User: An arginine sits on a strand of the target, Hda, the DnaA regulatory inactivator from the Klebsiella/Raoultella group, with leucines close by. What does this site want from a 64-residue minibinder?

Target: MGYVPLDKRTWFVPEVLEGMEQLSLVCIDNIECAAGDEPWEMAIFNLYNRILESGKTRLLITGDSPPRQLNLGLADLASRLDWGQIYKLQPLSDEDKLQALQLRARLRGFEMPEDVCRFLLKRLDREMRSLFMTLDQLDRASITAQRKLTIPFVKEILKL

Starting binder: EIEIPLSFTEEILEKLLEEFLDSGGRSPRVASALIRLLVRAKNGKSISPSAIILYIDPKDEEEE

A model of the two together, with the target as the first chain:
Amino acid sequence: MGYVPLDKRTWFVPEVLEGMEQLSLVCIDNIECAAGDEPWEMAIFNLYNRILESGKTRLLITGDSPPRQLNLGLADLASRLDWGQIYKLQPLSDEDKLQALQLRARLRGFEMPEDVCRFLLKRLDREMRSLFMTLDQLDRASITAQRKLTIPFVKEILKL
Amino acid sequence: EIEIPLSFTEEILEKLLEEFLDSGGRSPRVASALIRLLVRAKNGKSISPSAIILYIDPKDEEEE
Repeated sequence: MGYVPLDKRTWFVPEVLEGMEQLSLVCIDNIECAAGDEPWEMAIFNLYNRILESGKTRLLITGDSPPRQLNLGLADLASRLDWGQIYKLQPLSDEDKLQALQLRARLRGFEMPEDVCRFLLKRLDREMRSLFMTLDQLDRASITAQRKLTIPFVKEILKL
Repeated sequence: EIEIPLSFTEEILEKLLEEFLDSGGRSPRVASALIRLLVRAKNGKSISPSAIILYIDPKDEEEE
């Protein structure tokens, strides 16, 4: 899997895209950040073409606008993106955030009960980064205390 | 009648969400995208193309 965070594109060079068409999955995040950056736009366009030719790779591209409303300097890139399947995404609902918290806990190897997740969403900042930081704190506390996460235990840890 | 074998399956979307969450420093934009696609896949809706472009209106992003 390849992941390309274009909001951090100054941390690496466009040539990192070489050979990514041999991967099964490539994610290009925040494509609006590369708008007007000719080396990056050209590299992305060439990668898209190599993926189409290889037929091996799934490509996921994220941005803040539909392709035609990006201020891309390379018209060939804008045209190529417009041929993909385009989805406008809605903000996360509270149920979506609950699913994200439970999935994150499962990936860390522990269970986050639904009632604890709903309690956190009700009492804390609903921003996902803050919620994930809280989840990390609860995980460490649960391991140290060798206790399962319950609402009373969570209140104790977070001093609520 | 030849089917395209590559699609965004539930398994692939879960792996992508796992990698995104483990990388840490991303806004909820990508998490929202992946969760929405995952819900769509779990509800039996096909996500068949090999290239998907997702966007979030900056106005909607500010509400998160």

Reply: Side-chain swaps offer clues. Every structure and outcome here is a computed prediction, not a laboratory measurement.

User: What does the first step, L6->E, R26->Y and P58->H, do?

Reply: Predicted binding is about level, so the start remains the running best. Originally, L6 touches target K56, T57 and R58, P58 touches target D64, and R26 has no steady partner. The variant cannot be placed reliably, so contacts offer no explanation.

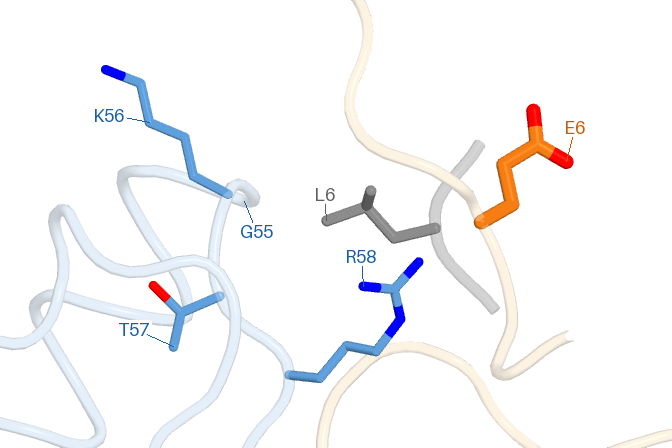
L6->E near target K56, T57 and R58, with the old side chain gray, the new orange and target residues blue. Here and below, any dashes link polar atoms that lie close in one sampled model; the text follows the consensus of the predictions, so the two can differ.

User: And A31->I, V39->F and I53->Y?

Reply: A predicted gain, and all three carry forward. On the binder's strand, Y53 keeps the backbone pairing, reaches target I31, P66 and L70, and hydrogen-bonds to the backbone of target S65. On the second helix, binder I31 now meets target R129 and F132, while F39 lies against target D96, Q99 and A100. Larger side chains plausibly fill spare room, though the credit cannot be divided.

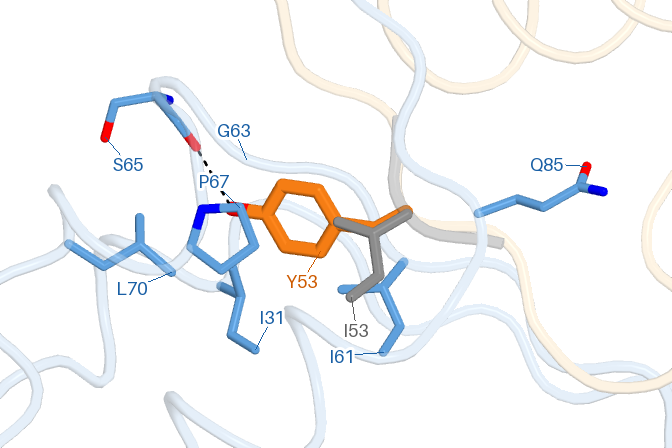
I53->Y among target I31, I61, S65, P67 and L70.

User: What about A51->V?

Reply: No real change, so A51 stays. Either residue on this strand touches target Y48 and L59; the added bulk finds no new partner.

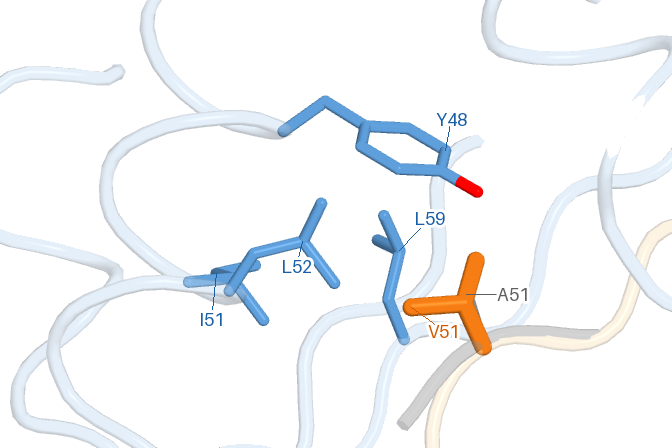
A51->V beside target Y48 and L59.

User: R36->Q?

Reply: This is a better predicted binder and becomes the running best. Glutamine, on the second helix, gives up a salt bridge to target D96 and a hydrogen bond to target P91's backbone. It still touches target L89 and L92 and bonds to the backbone of Q90. Perhaps a shorter, neutral side chain fits more comfortably; the contacts alone don't explain the gain.

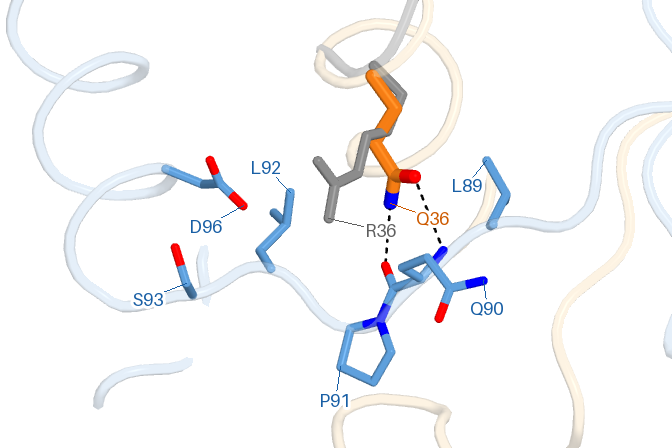
R36->Q near target L89, Q90, L92 and D96.

User: How about L21->M, R29->N and I35->A?

Reply: A large predicted loss, and the swaps are dropped. In the running best, these helical residues are all engaged: L21 with target R104 and F132, R29 in a salt bridge with target E32, and I35 with target L92, A100, M128 and F132. Removing charge and hydrophobic bulk may be costly, but the variant's placement is too uncertain to tell.

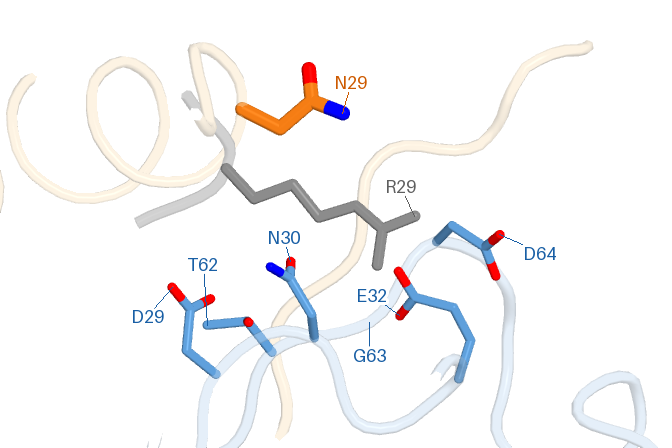
R29->N near target E32, T62, G63 and D64.

User: R26->E?

Reply: Essentially a tie, so R26 stays. Glutamate in this loop still touches target R129 but loses the backbone hydrogen bond to it and the contact with target M133. Despite the opposite charges, no salt bridge appears.

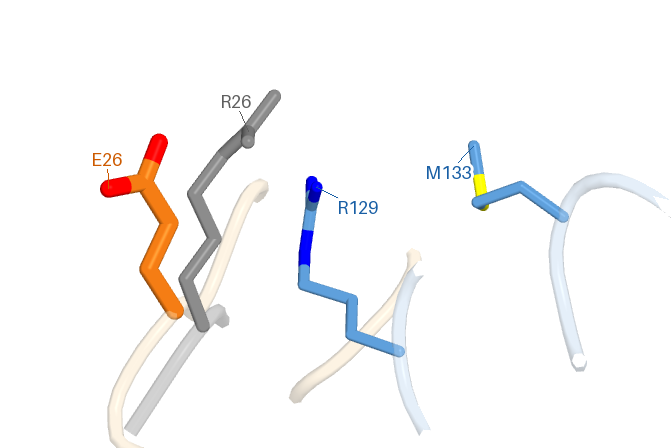
R26->E beside target R129 and M133.

User: What follows from F8->W with L16->F?

Reply: The pair brings a predicted gain and is kept. Loop residue F8 touches target L25 and R58; tryptophan extends that to L59 and L60. On the first helix, F16 keeps target L25 and adds R58. Broad rings probably cover the leucines and the arginine's hydrocarbon stem better, though neither swap is tested alone.

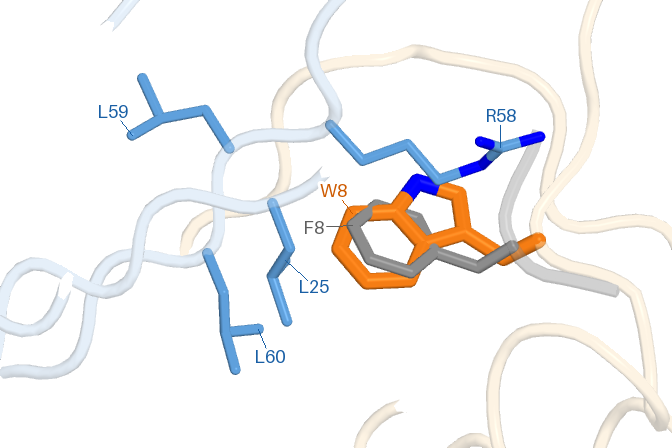
F8->W against target L25, R58, L59 and L60.

User: R40->L?

Reply: The prediction hardly moves, and R40 remains. Both side chains rest on target Y87 from the second helix, suggesting that this contact needs no charge.

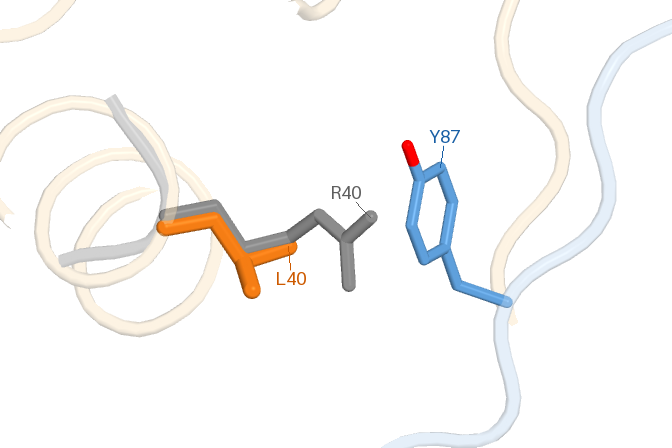
R40->L beside target Y87.

User: L6->M?

Reply: It comes out even, leaving L6 in place. Leucine here touches target R58, and methionine adds target K56 and T57, but this wider loop contact brings no evident benefit.

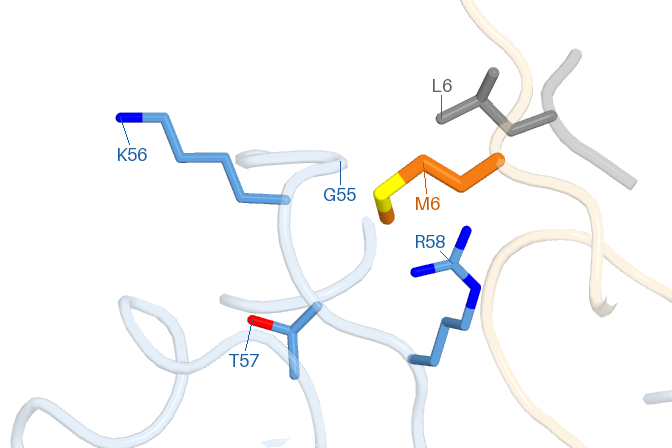
L6->M near target K56, T57 and R58.

User: I4->A with I56->Q?

Reply: No appreciable difference, and neither is kept. Binder position 4 has no steady partner either way. At the strand's end, Q56 preserves the contact with target L89 and the backbone bond to target G63, which needs no particular side chain.

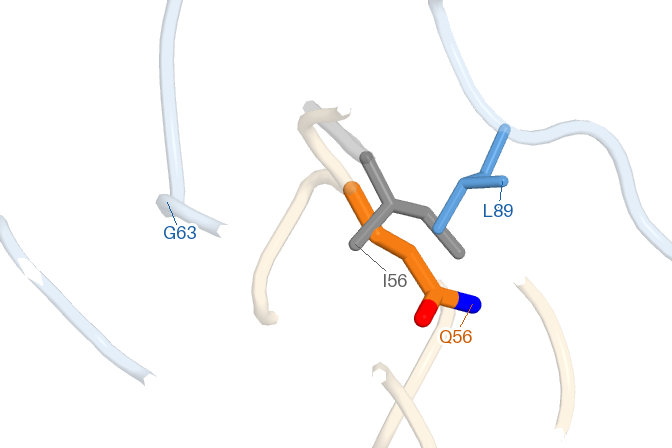
I56->Q beside target G63 and L89.

User: And a step with L54->A and D57->S?

Reply: The result is a better predicted binder, the new running best. A54 loses contact with target L60 and Y87 but keeps L89 and the backbone bonds to target I61 and G63. Binder position 57 only grazes target D64 either way. Less crowding or less repulsion between acids could help, but both are guesses.

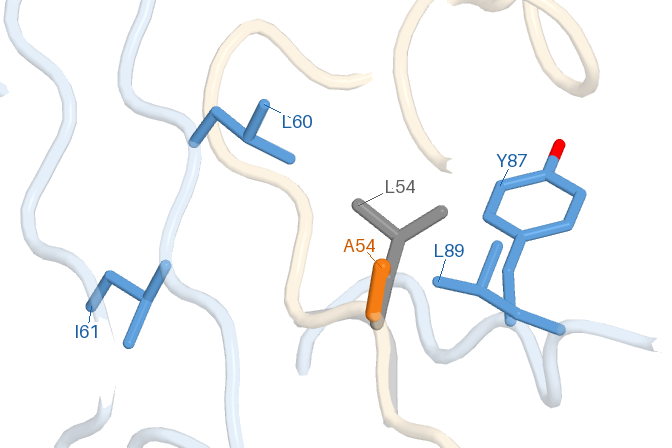
L54->A among target L60, I61, Y87 and L89.

User: E14->Q, F16->H and F20->H?

Reply: That design is a far poorer predicted binder and is discarded. Beforehand, the first helix sets F16 on target L25 and F20 on target M1 and Y3. Neither histidine holds a steady contact, and the binder sits differently, with position 14 moving from target L107 to S24 and L25. The more polar rings may fail to anchor this helix.

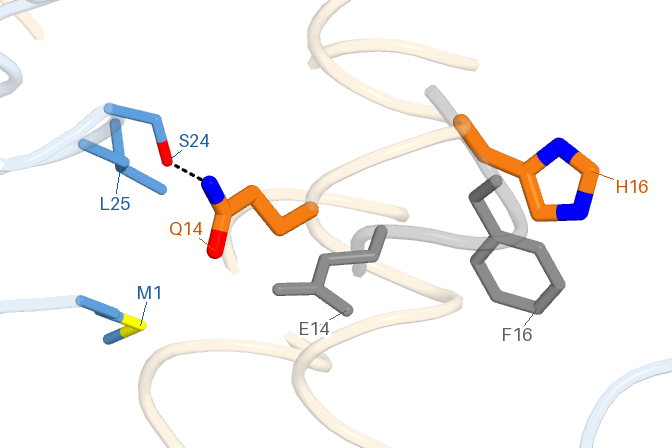
E14->Q and F16->H near target M1, S24 and L25, with the old binder laid onto the new pose.

User: I12->E, S48->E and P49->S?

Reply: Together they give a predicted gain and carry forward. Where I12 merely leans on target R58 from the first helix, E12 forms a salt bridge. In the loop, E48 brushes target Q85, and S49 retains proline's contact with it. Charge pairing is a plausible cause, though it is not isolated.

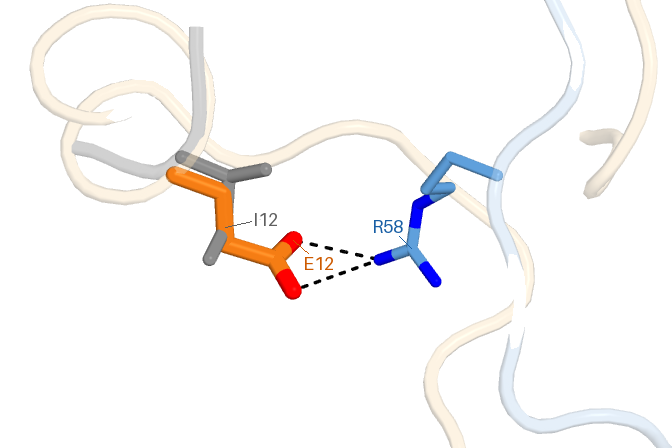
I12->E beside target R58.

User: What of L21->A, R29->A and I47->F?

Reply: The predicted loss is large, so the running best stands. A21 scarcely reaches target R104 and F132. A29 forfeits the salt bridge to target E32 and the hydrogen bond to target N30. Loop residue F47 keeps target Y87 but loses Q85. The alanines seem too short, although F47 may share the blame.

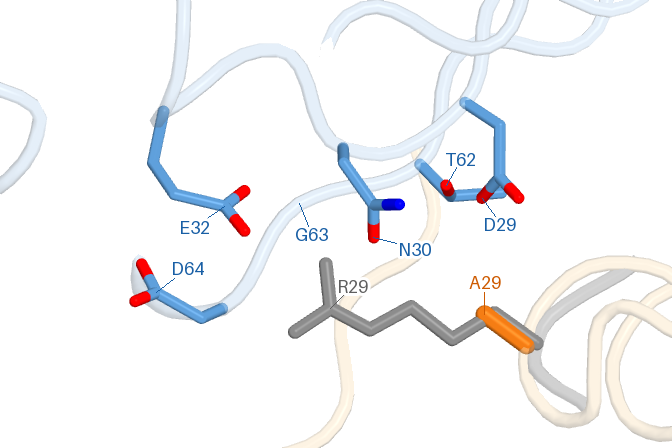
R29->A near target N30, E32 and T62.

User: W8->I, V30->L and E64->M?

Reply: A predicted loss, and none is kept. I8 retains target R58 but loses the leucines that tryptophan covers. On the second helix, L30 trades target D29 for Y3 and L60. At the binder's tail, M64 loses glutamate's hydrogen bond to the backbone of target L92. Any of these could contribute.

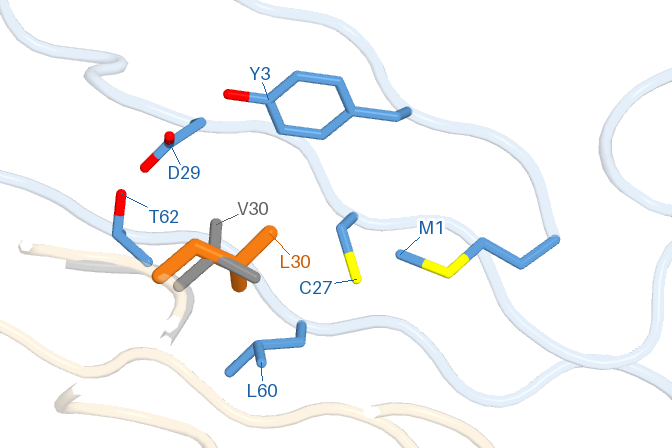
V30->L among target Y3, C27, D29 and L60.

User: L21->D, R26->K and F39->I?

Reply: This is a poorer predicted binder and is set aside. D21 gains salt bridges to target R104 and R108 but leaves target F132, while binder E18 loses its own bridge to R104. K26 still touches target R129, and I39 loses target Q99. The new charge pairs apparently fail to offset what is lost.

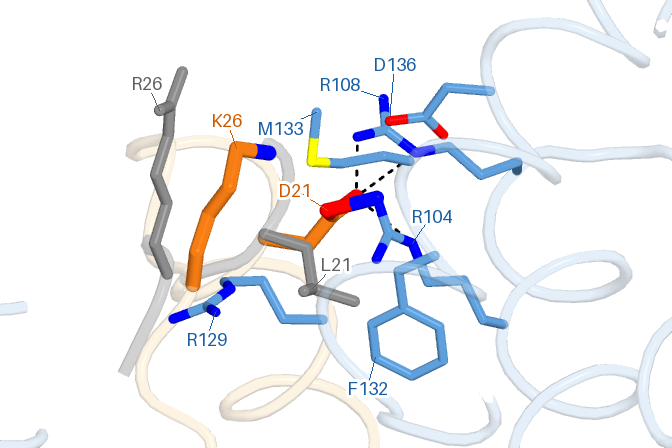
L21->D and R26->K near target R104, R108, R129 and F132.

User: Which design is best overall?

Reply: The one from the thirteenth step, a far better predicted binder than the start, with a confidently modelled interface. It carries F8->W, I12->E, L16->F, A31->I, R36->Q, V39->F, S48->E, P49->S, I53->Y, L54->A and D57->S.

Final binder: EIEIPLSWTEEELEKFLEEFLDSGGRSPRVISALIQLLFRAKNGKSIESSAIYAYISPKDEEEE

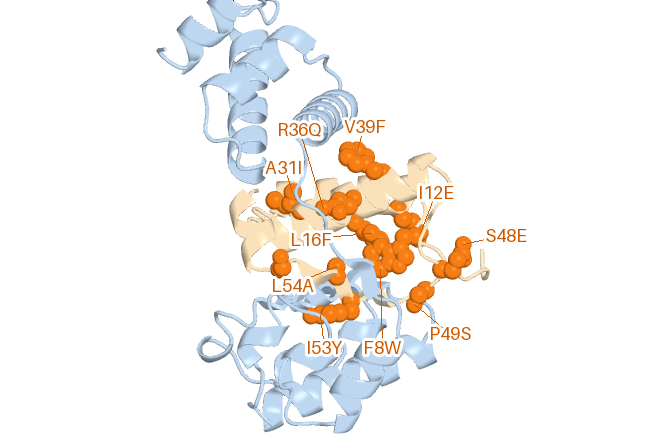
The final complex, with the target pale blue, the binder pale orange and changed side chains as orange spheres.

User: So what does this target want?

Reply: The predictions favor a binder strand whose backbone pairs with target L59, I61 and G63 on one side and Q85, Y87 and L89 on the other. A tyrosine at binder position 53 supplies both bulk and a hydrogen bond, while alanine suffices at 54.

Around target L25 and R58, they favor aromatic binder residues at 8 and 16 and an acid at 12. Elsewhere on the binder, they favor hydrophobic side chains at 20, 21, 31, 35 and 39, arginine at 29 facing target E32, and glutamine over arginine at 36, the only gain traced to a single swap.

They disfavor combinations that shrink these anchors or make the hydrophobic ones polar, even when new salt bridges form. The swaps tried at binder positions 6, 40, 51 and 56 offer little.